# Nanobody swaps against a bacterial nucleotidyltransferase domain

The surface this nanobody covers is largely acidic: aspartates and glutamates spread over helices, strands and loops, beside a patch of tyrosine, proline and leucine. It belongs to a bacterial polymerase beta nucleotidyltransferase domain-containing protein. All structures and outcomes here are computed predictions, and none is a laboratory measurement.

Target sequence: MQIIADTLRPYAKKITTIGLFGSRATGTYRENSDIDLVLYGTLDENDVDHLHTLFEESSLPVKVDVMAYHLIDYPPLKAHVTAVMRPLFSKGNDFDPL

Starting nanobody: QVQLVESGGGLVQAGGSLRLSCAASRRISYRYIMAWFRQAPGKEREFVAKIRLRDDETTYGDSVKGRFTISRDKGKNTVYLQMDSLKPEDTAVYYCAAFHELFDAENPNEAEYWGQGTQVTVSS

Structure prediction before any mutation:
Amino acid sequence: MQIIADTLRPYAKKITTIGLFGSRATGTYRENSDIDLVLYGTLDENDVDHLHTLFEESSLPVKVDVMAYHLIDYPPLKAHVTAVMRPLFSKGNDFDPL
Amino acid sequence: QVQLVESGGGLVQAGGSLRLSCAASRRISYRYIMAWFRQAPGKEREFVAKIRLRDDETTYGDSVKGRFTISRDKGKNTVYLQMDSLKPEDTAVYYCAAFHELFDAENPNEAEYWGQGTQVTVSS
Repeated sequence: MQIIADTLRPYAKKITTIGLFGSRATGTYRENSDIDLVLYGTLDENDVDHLHTLFEESSLPVKVDVMAYHLIDYPPLKAHVTAVMRPLFSKGNDFDPL
Repeated sequence: QVQLVESGGGLVQAGGSLRLSCAASRRISYRYIMAWFRQAPGKEREFVAKIRLRDDETTYGDSVKGRFTISRDKGKNTVYLQMDSLKPEDTAVYYCAAFHELFDAENPNEAEYWGQGTQVTVSS
């Protein structure tokens, strides 16, 4: 998780909540499963593209997929994310910035 | 917002070949499946082929298996459909589509993005 937080840090002011979805949120994952992140906030599409690059260059041993919640255009996907998302960090908690 | 733009359609004689391209305006996550569908006049959209971006696994509709090949250029956000041994019944508008892997990429109602289509006409 610290590598994830370090990778997201350049965008901390544009992120209000970091969430998991996919197999890691539903408990069906294996140790080598990819990580599906959903980010709430004000990220634009270029920010998301840059985050994909940062995660590819990171030292994480698994792949990380990144979505910005407000940029999801397909309502069934947005509904699925809302239903299964598990928050890792939200602004309004006494949390260090990412 | 991803825009998908198909190209490469045209008129070809039966037994000929065409190569379709689908260019995406932005990077598409490896969590997606890219697919080709086709629609002949008066018919519903028919699944043609799909490629899973995570590992390039491919699946084909029965009517095109062995004649069509889906592939992609990992560096250029582009998916291809090589169509060989074309038949008059392959005449249709061909559409590129993108699906998140959570959804059924053989069901056209579950696509997140669609291209505008490119016409393929196979003369006898």

Residues are numbered sequentially along each chain, not by an antibody scheme. The nanobody's binding loops are CDR1, CDR2 and CDR3. Every swap is in the nanobody, and each variant is built on, and compared with, the best design so far.

## Arg27 to Lys and Arg31 to His

Problem: In CDR1, Arg27 rests against the target's His52 and forms a salt bridge with Glu56. Arg31 pairs with the target's Asp34 and Asp36 and touches Asp65. What happens when they become Lys and His, respectively?

Solution: Predicted affinity is far lower, and the nanobody can no longer be placed reliably. Lysine keeps the charge but lacks arginine's broad hydrogen-bonding tip, while histidine is shorter and mostly neutral. Either swap could loosen the hold on these acids. The starting design stays.

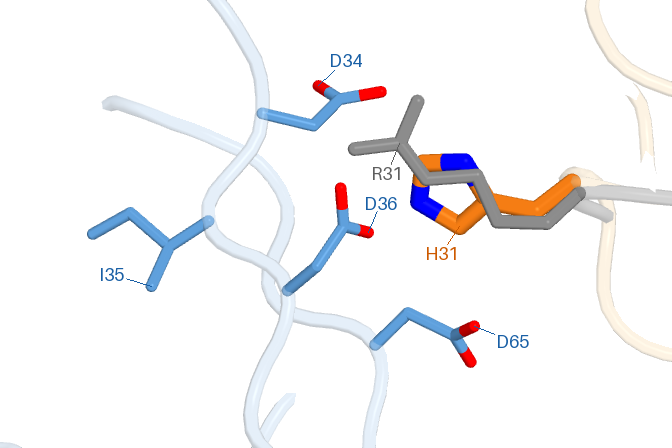
Arg31 to His near the target's Asp34, Asp36 and Asp65, with the old side chain gray, the new one orange and target residues blue. Throughout, dashed lines are the polar contacts of just the one model drawn; the text counts only contacts that most of the models share.

## Tyr30 to Phe

Problem: Tyr30 in CDR1 hydrogen-bonds to the target's Asp34 and lies against Asp34, Lys63 and Asp65. How does the design fare without its hydroxyl?

Solution: It is predicted to bind better, and Phe30 is carried forward. The hydrogen bond disappears, but the ring keeps its other contacts and also reaches the target's Val64. Nonpolar packing probably matters more here than the hydroxyl does.

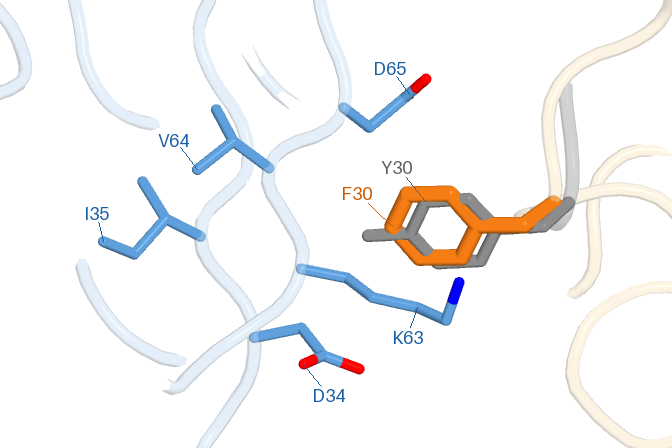
Tyr30 to Phe beside the target's Asp34, Lys63, Val64 and Asp65.

## Leu102 to Trp

Problem: Leu102 in CDR3 sits against His80 on a target helix. What does a large aromatic side chain do here?

Solution: The variant is expected to be a much weaker binder, so Leu102 stays. Trp102 still touches His80 and adds the target's Phe21, Gly22 and Leu77. These contacts do not explain the loss, though the bulky ring may strain the loop's fit.

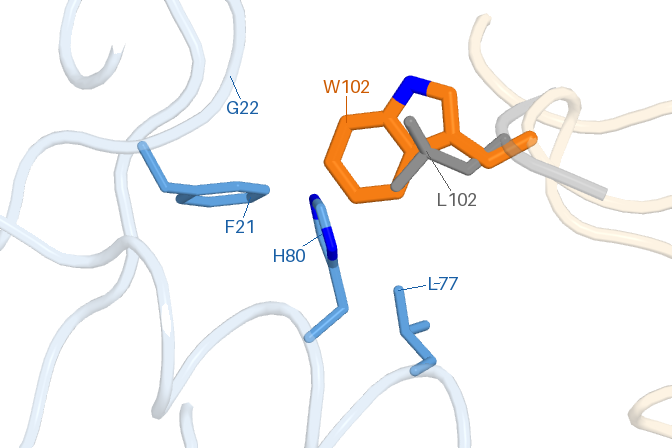
Leu102 to Trp with the target's Phe21, Gly22, Leu77 and His80.

## Arg54 to Ser

Problem: Arg54 in CDR2 forms a salt bridge with the target's Asp34. What follows from putting a small, neutral serine there?

Solution: Predicted affinity is higher, and Ser54 joins Phe30 in the best design so far. The salt bridge is gone, and the backbone of Ser54 hydrogen-bonds to the target's Lys63. Removing a long, positive side chain may let the loop settle closer to that lysine.

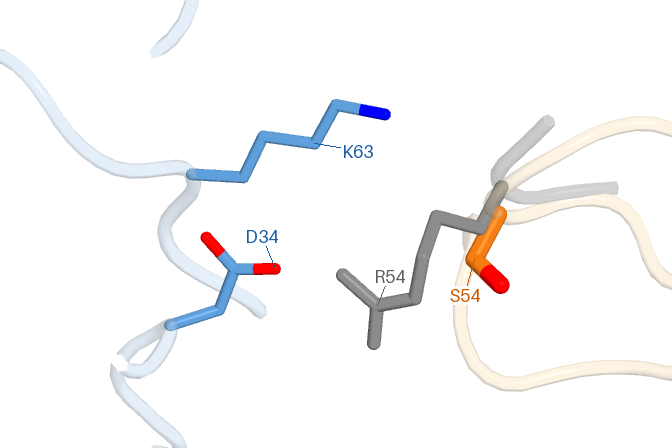
Arg54 to Ser near the target's Asp34 and Lys63.

## Glu110 to Asn and Glu112 to Ala

Problem: These CDR3 glutamates meet the target's Tyr74, Glu110 through a backbone hydrogen bond and Glu112 by packing. How does swapping them for Asn and Ala, respectively, affect the design?

Solution: Predicted binding is about the same, and neither swap is kept. Asn110 retains the backbone bond and Ala112 still touches Tyr74, so those contacts seem not to need glutamate. Elsewhere, the nanobody's Arg26 loses its salt bridge to the target's Glu45 and its hydrogen bond to Asn46, which might offset any benefit of shedding negative charge.

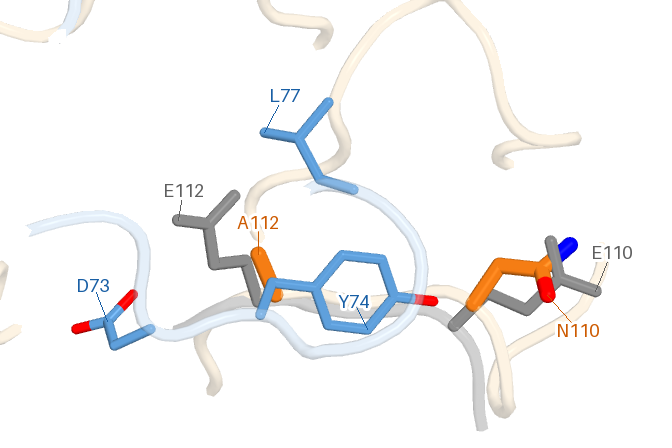
Glu110 to Asn and Glu112 to Ala near the target's Asp73, Tyr74 and Leu77.

## Arg52 to Ser

Problem: Arg52 in CDR2 has no lasting contact with the target. Does serine make a difference?

Solution: By the model, the variant is about as likely to bind as before, and Arg52 stays. Ser52 makes no steady contact either, so the position probably lies outside the working interface.

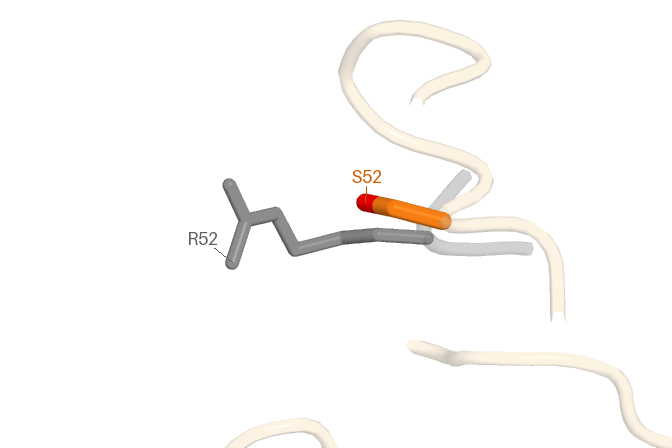
Arg52 to Ser, with no target residue close enough to draw.

## Arg31 to Tyr and Tyr113 to Asn

Problem: In the best design so far, Arg31 of CDR1 forms a salt bridge with the target's Asp36 and touches Asp65. Tyr113 of CDR3 hydrogen-bonds to the target's Asp73. What if Arg31 becomes Tyr and Tyr113 becomes Asn?

Solution: The variant is predicted to bind far worse and is dropped. No dependable binding arrangement emerges. Tyrosine cannot replace the charge that faces Asp36, and asparagine may be too short to reach Asp73. Both variants that replace Arg31 suffer, but each carries a second swap that could be responsible.

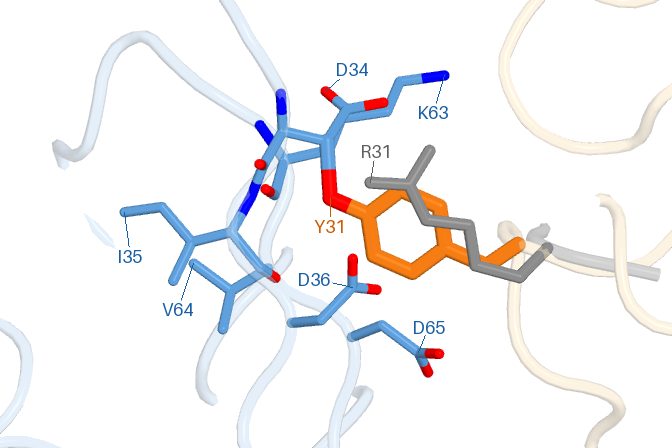
Arg31 to Tyr among the target's Asp34, Asp36, Lys63 and Asp65.

## Ile33 to Tyr

Problem: Ile33 in CDR1 makes no steady target contact. What is the effect of a larger, aromatic residue?

Solution: Predicted affinity hardly changes, so Ile33 remains. Tyr33 also fails to engage the target, which suggests that extra length here finds nothing to hold.

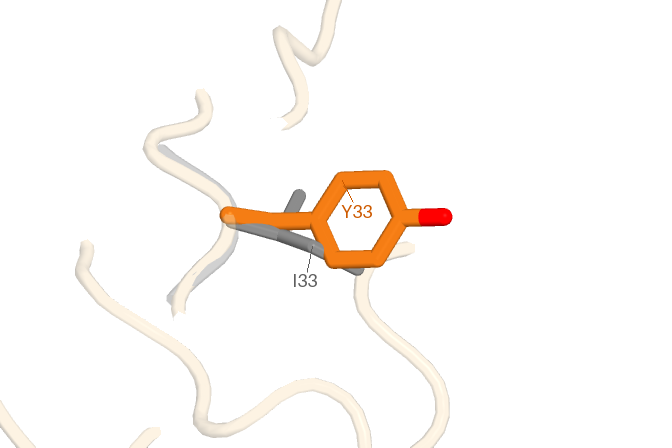
Ile33 to Tyr, with no target residue in drawing range.

## Ile28 to Leu and Glu112 to Gln

Problem: Ile28 in CDR1 has no consistent target contact, while Glu112 in CDR3 leans on the target's Tyr74. How do Leu28 and Gln112 fare together?

Solution: A stronger binder is expected, and both swaps are carried forward. Leu28 still makes no steady contact. Gln112 keeps the packing on Tyr74 and adds a hydrogen bond to the target's Asp73. A neutral amide can donate to an aspartate that glutamate would repel, which is a plausible reason for the gain, although Leu28 may contribute by shaping its loop.

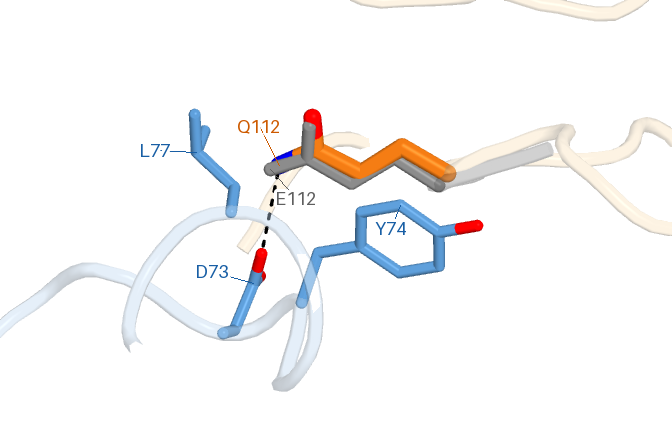
Glu112 to Gln beside the target's Asp73, Tyr74 and Leu77.

## Arg52 to Ser and Ala105 to Ser

Problem: Neither Arg52 in CDR2 nor Ala105 in CDR3 steadily touches the target. What comes of serine at both?

Solution: The variant is expected to bind about as well, and it is not adopted. Neither serine engages the target. The nanobody's framework residue Gln1 gives up packing on the target's Glu45 and a backbone hydrogen bond to Asp73, and bonds to Glu45 through its backbone instead. That exchange appears to cost little.

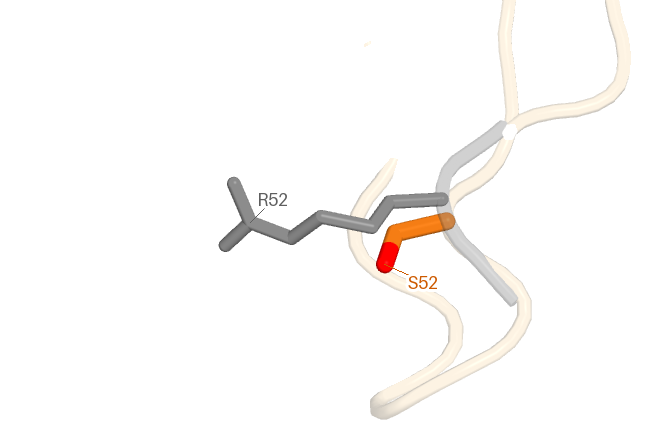
Arg52 to Ser, with no target residue near enough to show.

## Gln112 to Lys

Problem: Gln112 in CDR3 hydrogen-bonds to the target's Asp73 and rests on Tyr74. What does a positive charge do here?

Solution: By the model, the variant is much less likely to bind, and Gln112 stays. Lys112 still touches Tyr74 but loses the hydrogen bond and forms no salt bridge with Asp73. The nanobody's Tyr113 stops packing against Asp73, and Gln1 shifts as in the previous variant.

Glutamate and alanine also lack that hydrogen bond, so its loss may be only part of the reason. The long, charged lysine may also unsettle the neighboring packing.

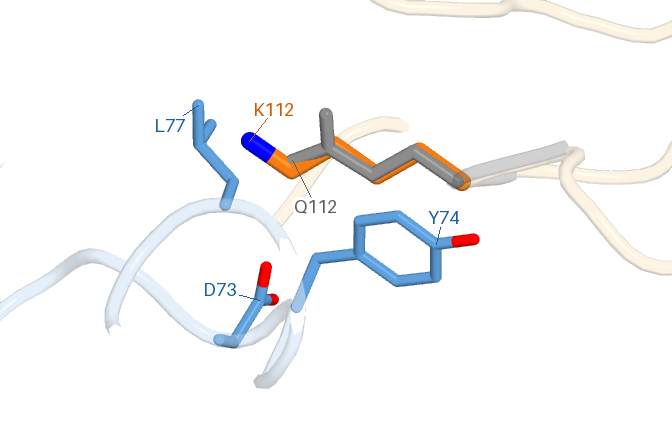
Gln112 to Lys near the target's Asp73, Tyr74 and Leu77.

## Phe103 to Leu and Tyr113 to Lys

Problem: In CDR3, Phe103 lies against the target's Tyr74, Pro76 and Leu77, while Tyr113 both touches and hydrogen-bonds to Asp73. What happens with Leu103 and Lys113?

Solution: Predicted affinity falls sharply, the complex has no trustworthy structure, and both swaps are discarded. Leucine may cover the nonpolar patch less fully than a flat ring, and flexible lysine may be a poor substitute for tyrosine's packing. Their separate effects are unknown.

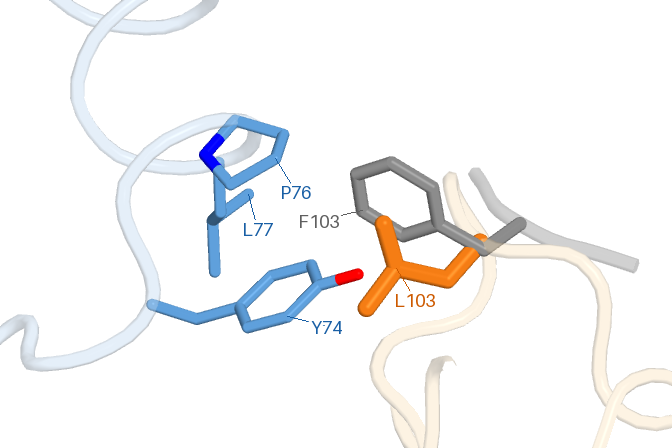
Phe103 to Leu beside the target's Tyr74, Pro76 and Leu77.

## Ile33 to Tyr and Ala105 to Ser

Problem: Ile33 in CDR1 and Ala105 in CDR3 both lack steady target contacts. Does swapping them for Tyr and Ser, respectively, matter?

Solution: The design is predicted to bind much as before, and neither swap is kept. The new hydroxyl groups find no lasting partner on the target, which probably explains the lack of effect.

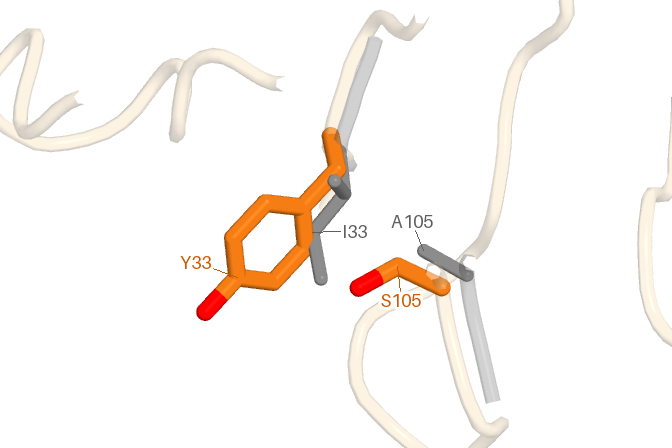
Ile33 to Tyr and Ala105 to Ser, with no target residue close enough to draw.

## Glu101 to Asp

Problem: Glu101 in CDR3 makes no steady contact, though its neighbor His100 touches the target's Leu77. What does shortening this acid do?

Solution: Predicted affinity stays level, and Glu101 is retained. Asp101 keeps the charge and likewise has no target partner, so length seems unimportant here. The nanobody's Gln1 again moves its backbone hydrogen bond from the target's Asp73 to Glu45 and loses its packing there.

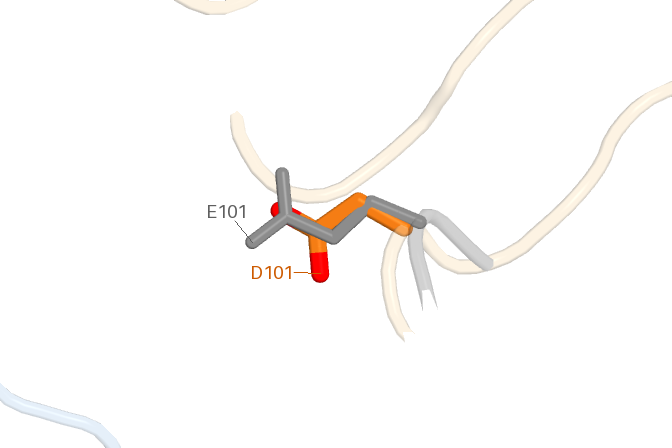
Glu101 to Asp, with no target residue in drawing range.

## Arg52 to Ser and Glu101 to Asp

Problem: Arg52 in CDR2 and Glu101 in CDR3 have no lasting target contacts. How do Ser52 and Asp101 behave in combination?

Solution: The modelled likelihood of binding is similar, so the best design so far stands. Neither new residue engages the target. The nanobody's Gln1 trades packing on the target's Glu45 for a backbone hydrogen bond to it, apparently without consequence.

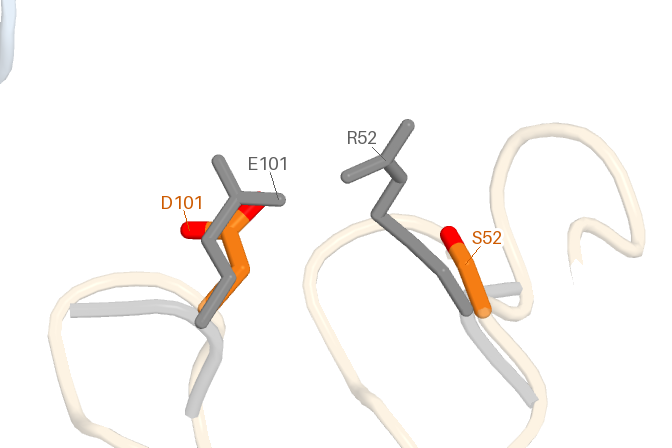
Arg52 to Ser and Glu101 to Asp, with no target residue near enough to show.

## Ala105 to Ser

Problem: Ala105 in CDR3 does not steadily touch the target. What does adding a hydroxyl do on its own?

Solution: The variant is expected to be neither a stronger nor a weaker binder, and Ala105 stays. Ser105 gains no steady contact. The nanobody's Gln1 again switches its backbone bond from the target's Asp73 to Glu45 and loses its packing, suggesting a mobile chain end.

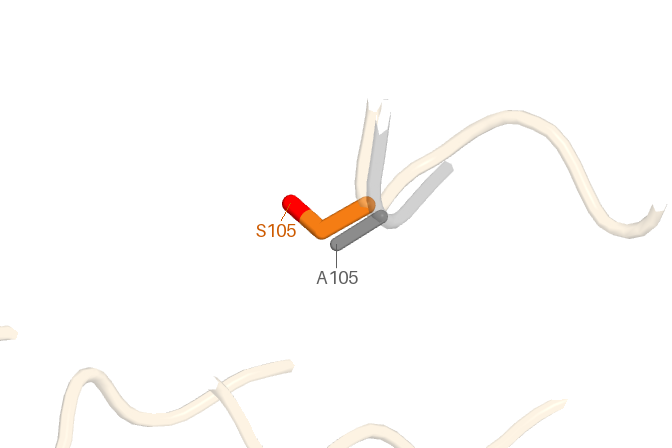
Ala105 to Ser, with no target residue close enough to draw.

## Glu101 to Asp and Ala105 to Ser

Problem: Glu101 and Ala105 share CDR3, and neither has a steady target partner. What results from Asp101 and Ser105 together?

Solution: Predicted affinity is essentially unchanged, and the swaps are not carried forward. Neither residue picks up a contact, as when each is tried alone. The nanobody's Gln1 moves its backbone bond from the target's Asp73 to Glu45.

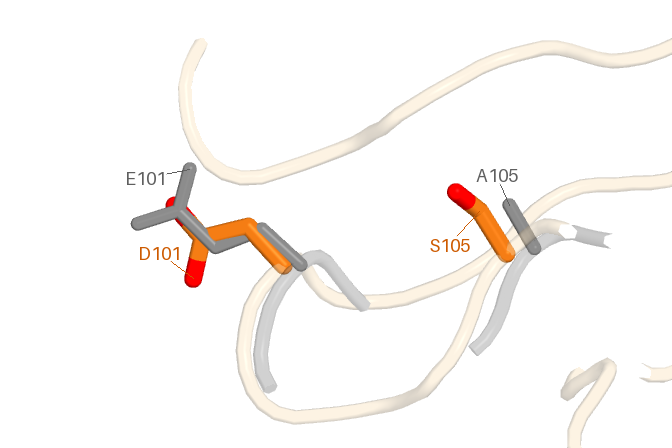
Glu101 to Asp and Ala105 to Ser, with no target residue in drawing range.

## The design and its target

The best design overall carries Ile28 to Leu, Tyr30 to Phe, Arg54 to Ser and Glu112 to Gln. It is predicted to bind far better than the starting nanobody, and its interface is modelled with confidence.

Final nanobody: QVQLVESGGGLVQAGGSLRLSCAASRRLSFRYIMAWFRQAPGKEREFVAKIRLSDDETTYGDSVKGRFTISRDKGKNTVYLQMDSLKPEDTAVYYCAAFHELFDAENPNEAQYWGQGTQVTVSS

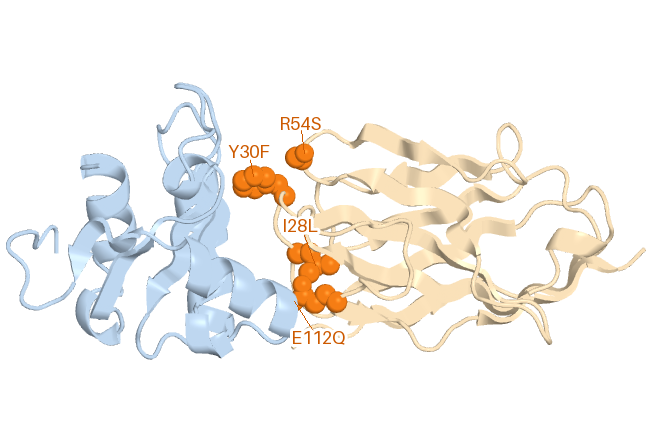
The whole final complex, with the target pale blue, the nanobody pale orange and side chains that differ from the start as orange spheres.

In CDR1, the predictions favor arginines facing the target's acids: Arg26 at Glu45 and Asp49, Arg27 at Glu56, and Arg31 at Asp36. Ser29 hydrogen-bonds to the target's Asp65. The evidence for Arg27 and Arg31 comes from paired swaps, and Arg26 and Ser29 are never varied. Single swaps favor a nonpolar ring at position 30, against the target's Lys63 and Val64, and a small serine at position 54 in CDR2.

In CDR3, the predictions favor a moderately sized leucine at 102 against the target's His80, with His100 touching Leu77 and aromatic Phe103 covering Tyr74, Pro76 and Leu77. The target's Asp73 appears best served by the neutral hydrogen-bond donors Gln112 and Tyr113.

The swaps to avoid are tryptophan at 102, lysine at 112, and the tested pairs that replace Arg27, Arg31, Phe103 or Tyr113. Those tried at 33, 52, 101 and 105 make little difference. Even on this acidic surface, the predictions favor positive charge only at particular positions, with close packing and neutral hydrogen bonds elsewhere.